The target is an EVE domain-containing protein from Sulfolobus acidocaldarius.

Target sequence: MQEDFWEAVSSLNVFGHNKERATRYIKKGDLLIFYVNKYYAKRLGGMFVGIYRVSSDWYTDTTPLFPDEKLQNKVIHTYRINIEPLLAGKCPVRDILYELSFIEDKFQFSKFLRNVPGNLRRPVPVSDAKLIEECIKKSNEV

Starting minibinder sequence: MRIKVITKNMIKFTKKEIKEKMKELYEKYGVDVNSYNIDGAPPKTDDDYNDAILAILDNIAFRQ

Co-folded model of the target and the binder:
């Protein structure tokens, strides 16, 4: 995701999506690992930045909340869920890339991070999620 | 409990911007977006092209 979208998501504890299909793949109680794209990012590019739990069912909203919505004064990400933070930090994907089994092609790694139906149907293995969690926790150490 | 990586992007390229990005990626990096399997198949919809272009851009940025 873009860095400013992540900053809005993390400050509001709300995630939004423009497609109804997302409501079939992300459910209350799911864990979400947020990744910030490296291109156009200033500070958090190429990093896993947080682990959240989905704390609500999906709802529709008519309030502009996200940067693109405020700029255009228009609701774009109509489908929304509340999320609760479990962990925040800075885990560069470069640090753990070759250990993550769900990234099957390391040269094309960002392909496996896209929210296309195939990737959303296949949950991240618990072992991979623990590696990401440990990497984020390490970033919070002195 | 299900665990998902989330990369939902606000960037949505217009059809014109998709064509411009595809030309740039081919000319500068030798990448053919039309043959990039984004979800087990080449892109077909504008959303597929958008996802493919964003993935390719992120892979390139990572390598630089």
């Amino acid at each position: 995701m873009q860095e400013d979208f992540w900053e809005a998501v993390s400050s509001l504890n709300v995630f939004g999506h423009n497609k109804e299909r997302a409501t079939r793949y992300i459910k209350k109680g799911d864990l979400l690992i947020f990744y910030v794209n490296k291109y156009y990012a200033k500070r958090l590019g190429g990093m896993f930045v947080g682990i959240y739990r989905v704390s609500s069912d999906w709802y529709t909203d008519t309030t502009p909340l996200f940067p693109d919505e405020k700029l255009q004064n228009k609701v774009i990400h109509t489908y929304r869920i509340n999320i609760e933070p479990l962990l925040a930090g800075k885990c560069p994907v470069r640090d753990i890339l070759y250990e993550l089994s769900f990234i099957e092609d390391k040269f094309q790694f960002s392909k496996f991070l896209r929210n296309v139906p195939g990737n959303l149907r296949r949950p991240v293995p618990v072992s991979d999620a623990k590696l990401i969690e440990e990497c984020i926790k390490k970033s919070n150490e002195v | 409990m299900r665990i998902k990586v989330i990369t939902k992007n606000m960037i949505k390229f217009t059809k014109k911007e998709i064509k411009e990005k595809m030309k740039e990626l081919y000319e500068k990096y030798g990448v053919d977006v039309n043959s990039y399997n984004i979800d087990g198949a080449p892109p077909k919809t504008d959303d597929d092209y958008n996802d493919a272009i964003l993935a390719i851009l992120d892979n390139i940025a990572f390598r630089q």

All structures and changes in binding described here are computed predictions, and none has been confirmed by measurement.

If Asn59 to Asp is introduced into the binder, binding is predicted to stay about the same. In the binder's second helix, Asn59 hydrogen bonds to the target's Gln108 and to the backbone of Phe109 and Ser110. Aspartate keeps the backbone bonds and trades the bond to Gln108 for one to Ser110, apparently an even exchange. The starting design remains the incumbent.

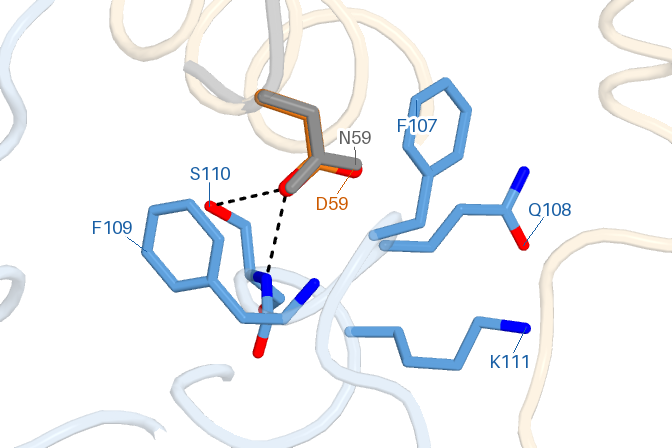
Asn59 to Asp beside target residues Phe107 to Lys111, with the old side chain in gray, the new one in orange and the target in blue. Dashes in these pictures mark polar contacts in a single prediction; some don't hold up in repeat predictions, and the text doesn't count them.

With Arg63 to Leu, the binder's predicted hold on the target loosens greatly. Arg63, at the end of the same helix, lies against the target's Phe107 and hydrogen bonds to its backbone. Leucine is shorter, has no side-chain donor and makes no lasting contact, which probably leaves the helix end untethered. Arginine stays.

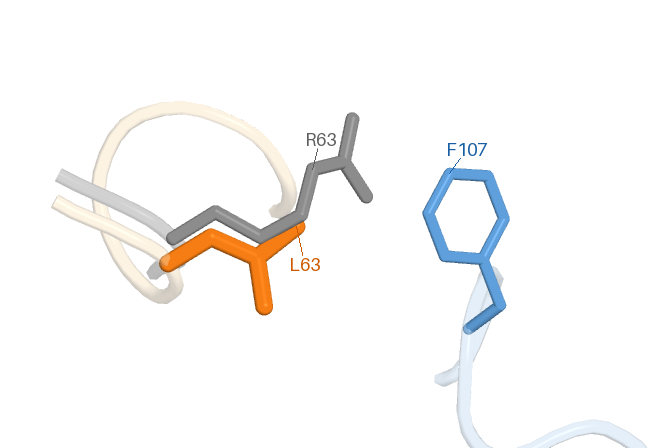
Arg63 to Leu, with target Phe107.

Predicted binding strength for the Thr7 to Asp design is higher than for the incumbent. Thr7, in the binder's first strand, rests against the target's Tyr35 and Leu113. Aspartate stays against both and adds a salt bridge to the target's Arg114. That arginine also gains the binder's Asp51 as a partner while losing Asp58. A negative charge within reach of Arg114 plausibly explains the gain, and this design becomes the incumbent.

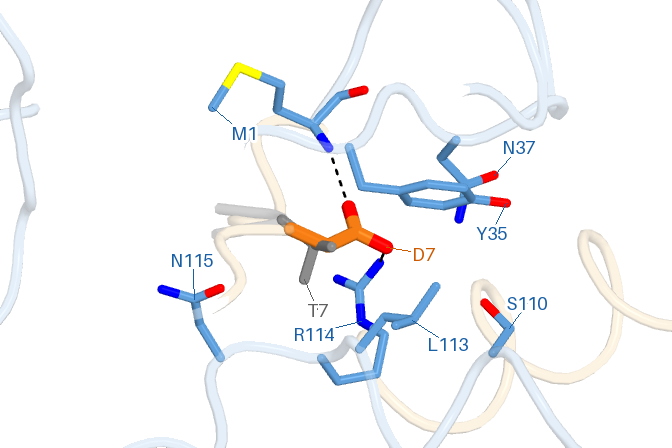
Thr7 to Asp, with target residues including Tyr35, Leu113, Arg114 and Asn115.

If the binder's Asn9 is swapped for Gln, binding is expected to change little. Asn9, in the loop after the first strand, only grazes the target's Gln2 and Arg114. The longer glutamine hydrogen bonds to Gln2 and touches the target's Asn37. Such polar contacts may be worth little more than the bonds to water they replace, and the swap is not kept.

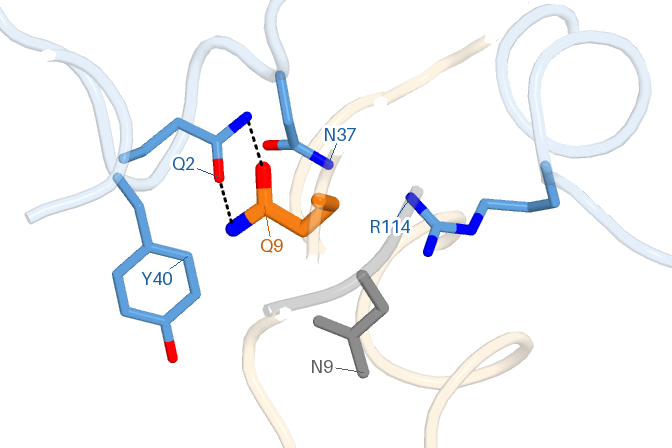
Asn9 to Gln, with target Gln2, Asn37, Tyr40 and Arg114.

With Lys12 to Arg and Ala55 to Gly together, the modelled hold is essentially unchanged. In the binder's loop, Lys12 only brushes the target's Asn18, whereas Arg12 meets Ile76 and makes a backbone hydrogen bond to Asp68. In the helix, glycine gives up most of the contact that Ala55 has with the target's Ser110, Lys111 and Arg114. A gain may offset a loss, or neither swap may matter much. The incumbent stands.

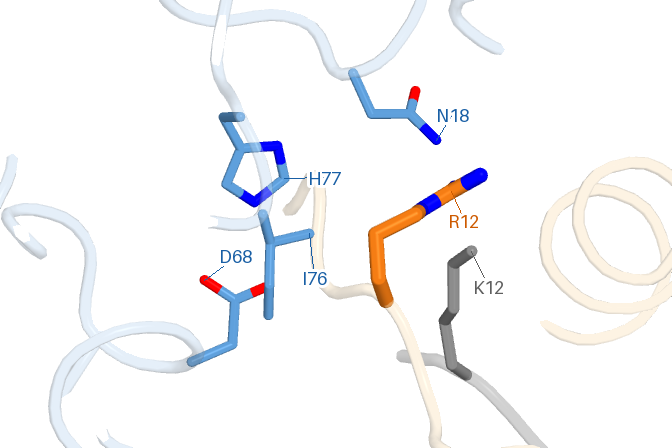
Lys12 to Arg, with target Asn18, Asp68, Ile76 and His77.

Computed binding strength for the Ile11 to Val design seems level with the incumbent. This binder loop residue touches the target's Gln2 and Tyr40 as isoleucine, and only Tyr40 as the smaller valine. The contact with Gln2 therefore appears dispensable. Isoleucine is retained.

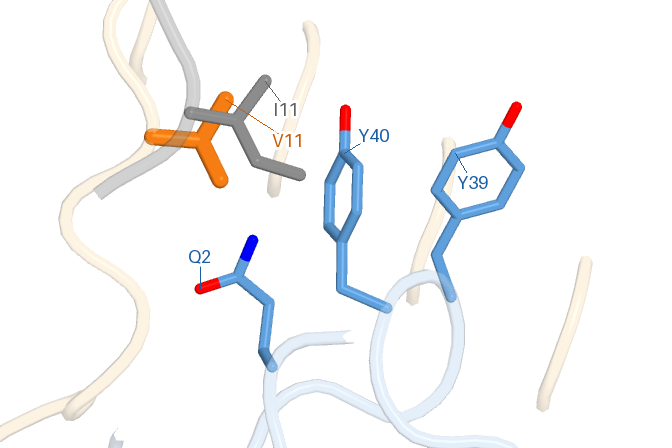
Ile11 to Val, with target Gln2, Tyr39 and Tyr40.

If Arg2 to Lys is introduced, binding is predicted to improve. Both side chains, near the start of the binder's first strand, are positive and lie against the target's Pro123, and the backbone bonds to its Asp30 and Leu31 are the same. Elsewhere, the binder's Lys4 gains contact with Pro123, while its Asp51 loses the salt bridge to Arg114. These contacts do not clearly explain the improvement. The design, carrying Lys2 and Asp7, is the new incumbent.

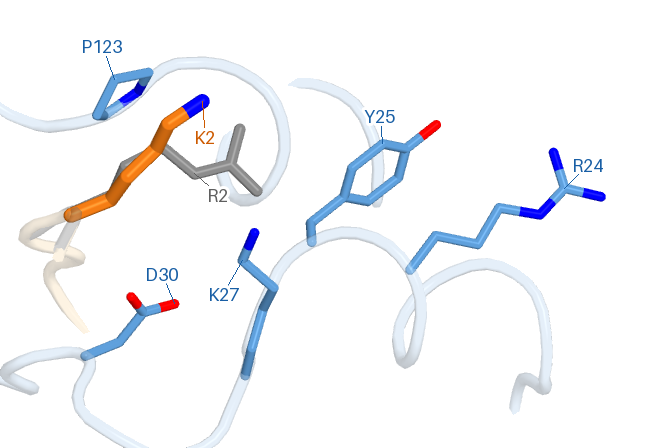
Arg2 to Lys, with target residues including Tyr25, Asp30 and Pro123.

With Phe13 to Val, the computed hold loosens. The ring of Phe13, in the binder's loop, lies against the target's Tyr40, and valine has no persistent contact with the target. The binder's Lys8 also loses its backbone bond to the target's Tyr35, so the larger side chain may help to position the neighbouring segment. Phenylalanine stays.

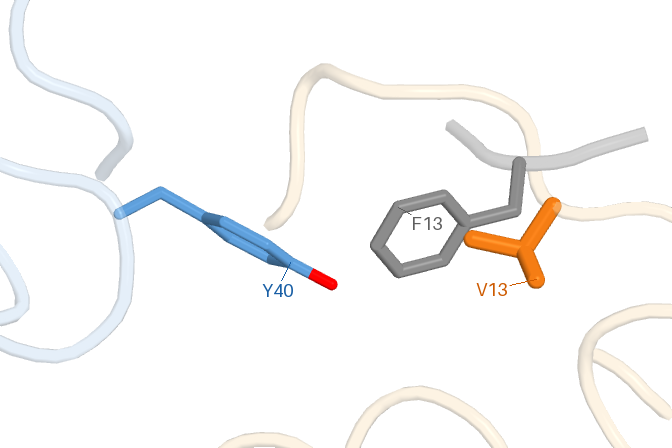
Phe13 to Val, with target Tyr40.

Predicted binding strength for the Phe62 to Pro design is lower than for the incumbent. Near the end of the binder's second helix, Phe62 sits in a largely hydrophobic patch formed by the target's Val93, Arg94, Leu97 and Phe109, and its backbone hydrogen bonds to Arg94. Proline loses all of this and only skims the target's Lys38. Both the missing ring and proline's tendency to disrupt helices could contribute. The swap is dropped.

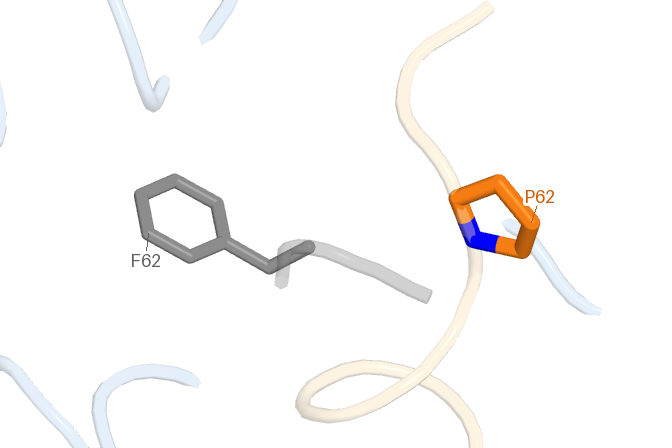
Phe62 to Pro, with the old binder laid onto the new pose and no target residue near enough to be drawn.

If Lys8 to Leu and Asn9 to Gly are introduced together, binding is expected to improve. Just past the binder's first strand, Lys8 places a charged side chain against the target's Trp6, Ser10 and Phe34. Leucine nestles among the aromatic rings of Phe5, Trp6, Phe15 and Phe34 and keeps the backbone pairing with Tyr35. Gly9 replaces the glancing contacts of asparagine with a backbone hydrogen bond to the target's Arg114.

A nonpolar residue should suit the aromatic cluster, and glycine may let the loop turn more easily, but neither swap is tested alone. Both pass into the new incumbent, joining Lys2 and Asp7.

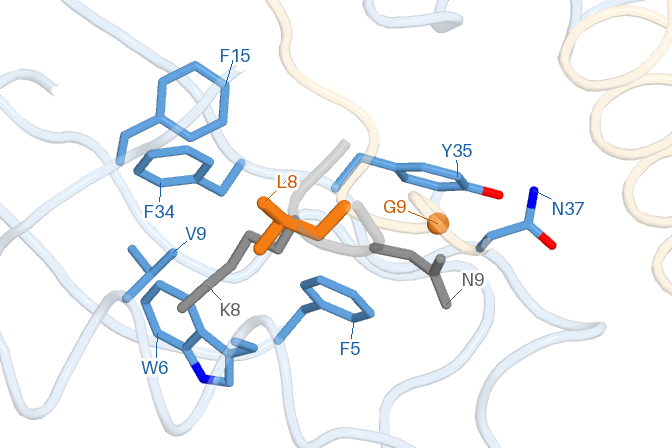
Lys8 to Leu and Asn9 to Gly, with target residues including Phe5, Trp6, Phe15, Phe34 and Tyr35.

With Leu54 to Phe, the predicted hold is about the same. Leu54, in the binder's second helix, touches the target's Arg114 and makes a backbone hydrogen bond to its Asn37. Phenylalanine keeps the Arg114 contact and reaches Tyr39, but loses the bond. The site seems to accept a larger nonpolar group without rewarding it, and leucine is retained.

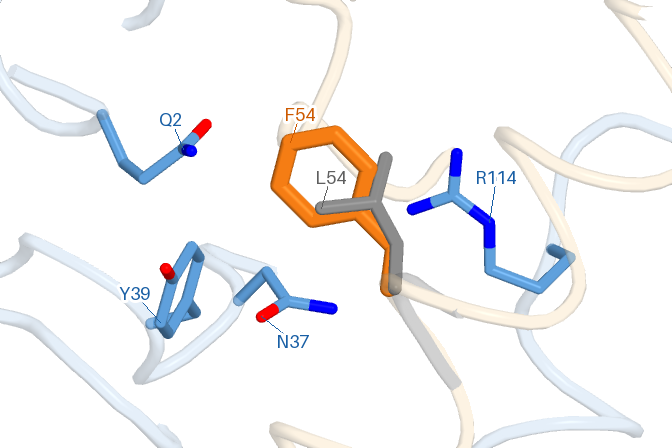
Leu54 to Phe, with target Gln2, Asn37, Tyr39 and Arg114.

Modelled binding strength for the Leu54 to Glu design falls below that of the incumbent. Glutamate keeps the backbone bond to the target's Asn37 and replaces nonpolar contact with Arg114 by a salt bridge. In the incumbent, however, that arginine already pairs with the binder's Asp7 and Asp51, so another acid may crowd like charges together. Since phenylalanine is tolerated, nonpolar surface seems more useful here than charge. Leucine stays.

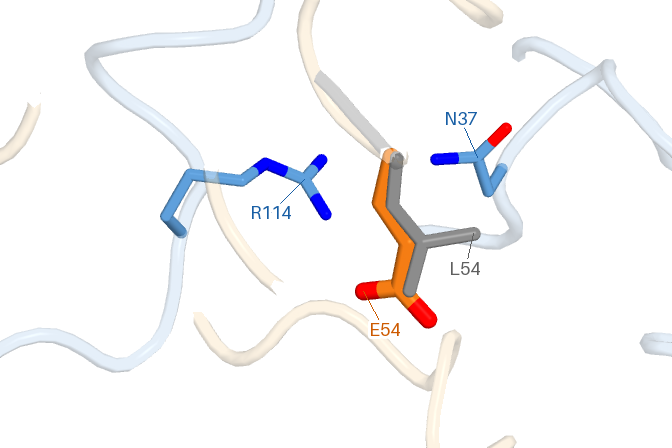
Leu54 to Glu, with target Asn37 and Arg114.

If Ile6 to Met and Arg63 to Leu are both introduced, binding is predicted to weaken. In the binder's first strand, Ile6 contacts the target's Phe15, Leu32, Phe34 and Asn115. Methionine loses Asn115 but extends to Ile26 and Leu120, with the strand pairing intact. Leu63 again loses touch with the target's Phe107. Its large penalty in an earlier design makes it the likelier cause, and the effect of Met6 remains uncertain. Neither swap is kept.

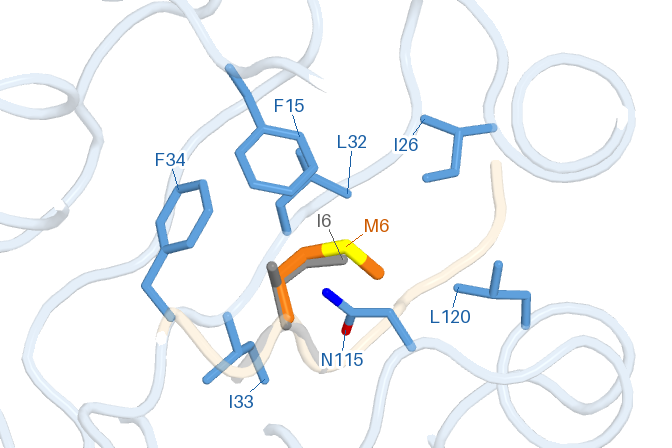
Ile6 to Met, with target residues including Phe15, Ile26, Leu32, Phe34 and Leu120.

With Gly9 to Phe and Asp51 to Tyr, the hold is expected to loosen. Phe9 turns to the target's Gln2, and the binder's loop loses its backbone bond to Arg114. In the helix, Asp51 forms salt bridges with the target's Lys19 and Arg114, whereas tyrosine can only lie along Arg114, Asn115 and Val116. Lost charge pairing and a less flexible loop are both plausible causes that this design cannot separate. The incumbent stands.

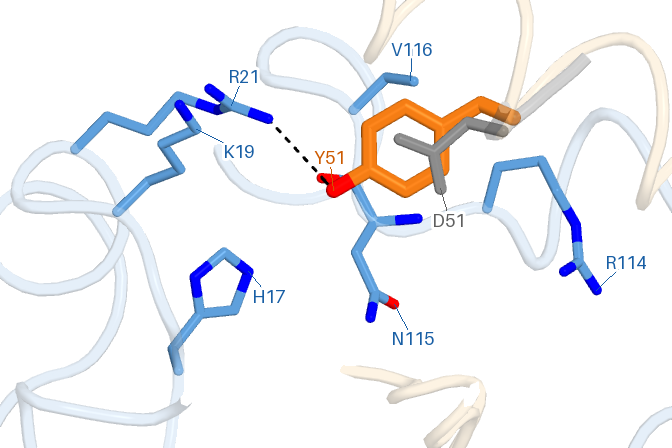
Asp51 to Tyr, with target residues including Lys19, Arg114, Asn115 and Val116.

Predicted binding strength for the Asp58 to Arg design is far lower than for the incumbent. From the binder's second helix, Asp58 hydrogen bonds to the target's Tyr35 and Ser110 and to the backbone of Lys38. Arginine loses these bonds, keeps only a contact with Asn37, and brings a positive charge close to the target's Arg114. The site appears to need a compact hydrogen-bond acceptor, and repulsion probably adds to the cost. Aspartate stays.

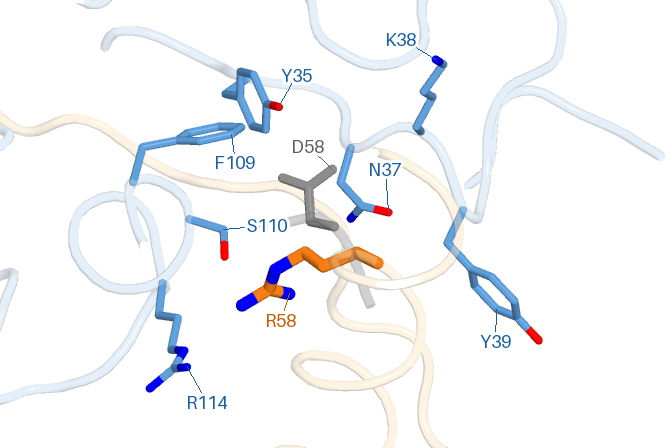
Asp58 to Arg, with target residues including Tyr35, Asn37, Lys38, Ser110 and Arg114.

If Lys2 to Glu and Val5 to Thr are introduced into the binder's first strand, computed binding stays about the same. Glu2 keeps the backbone bonds and the contact with the target's Pro123, although its charge lies near the target's Asp30. Val5 fits among the target's Ile33, Phe48, Phe102, Leu113 and Val124, of which the more polar threonine retains only Phe102 and Leu113. Both changes look unfavorable, so the contacts do not account for the even result. The pair is not carried forward.

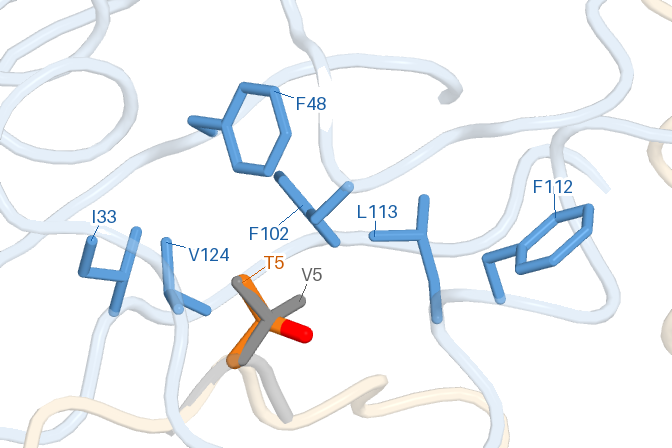
Val5 to Thr, with target residues including Ile33, Phe48, Phe102, Leu113 and Val124.

With Tyr36 to Trp and Ala55 to Tyr, the modelled hold loosens. Tyr36, in a binder loop, hydrogen bonds to the target's Gln108 and touches Lys111, while tryptophan keeps only an unbonded contact with Gln108. Tyr55 meets the same target residues as alanine (Ser110, Lys111 and Arg114), so its bulk gains no new partner. The binder's Asn37 also loses its backbone bond to Lys111. The lost bonds or crowding at position 55 could be responsible, and neither swap is kept.

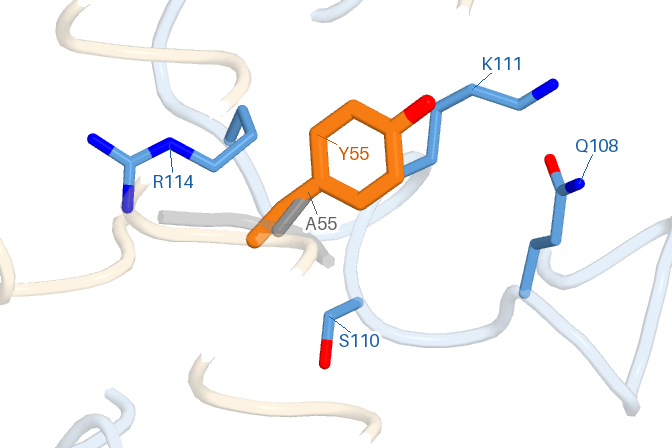
Ala55 to Tyr, with target Gln108, Ser110, Lys111 and Arg114.

The best design overall carries Arg2 to Lys, Thr7 to Asp, Lys8 to Leu and Asn9 to Gly. It is predicted to bind far better than the starting design, and its interface is modelled with confidence.

Final sequence: MKIKVIDLGMIKFTKKEIKEKMKELYEKYGVDVNSYNIDGAPPKTDDDYNDAILAILDNIAFRQ

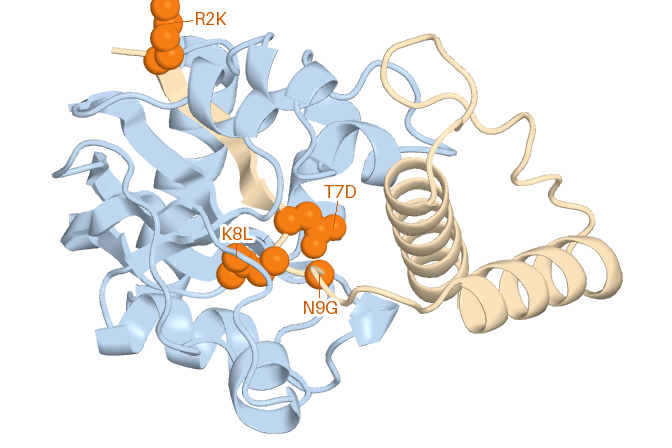
The final complex, with the target in pale blue, the binder in pale orange and the side chains that differ from the start as orange spheres.

The predictions favor a binder whose first strand pairs with the target's backbone at Leu31, Ile33 and Tyr35 and presents nonpolar side chains at positions 3, 5 and 6, although threonine at 5 is tolerated in a double swap. Lysine is preferred to arginine at binder position 2, for no clear reason. Aspartate at 7 suits the target's Arg114, and leucine at 8, among the target's aromatic rings, is favored in combination with glycine at 9. Phenylalanine at 13 does better than valine.

Along the binder's second helix, the predictions favor a compact acceptor at 58 for the target's Tyr35 and Ser110, a nonpolar residue at 54, phenylalanine at 62 for the patch around the target's Leu97 and Phe109, and arginine at 63 to reach its Phe107. On the evidence of double swaps alone, the binder's Tyr36, Asp51 and small Ala55 are also best kept. The changes most clearly to avoid are arginine at 58 and leucine at 63, followed by proline at 62, valine at 13 and a further acid at 54.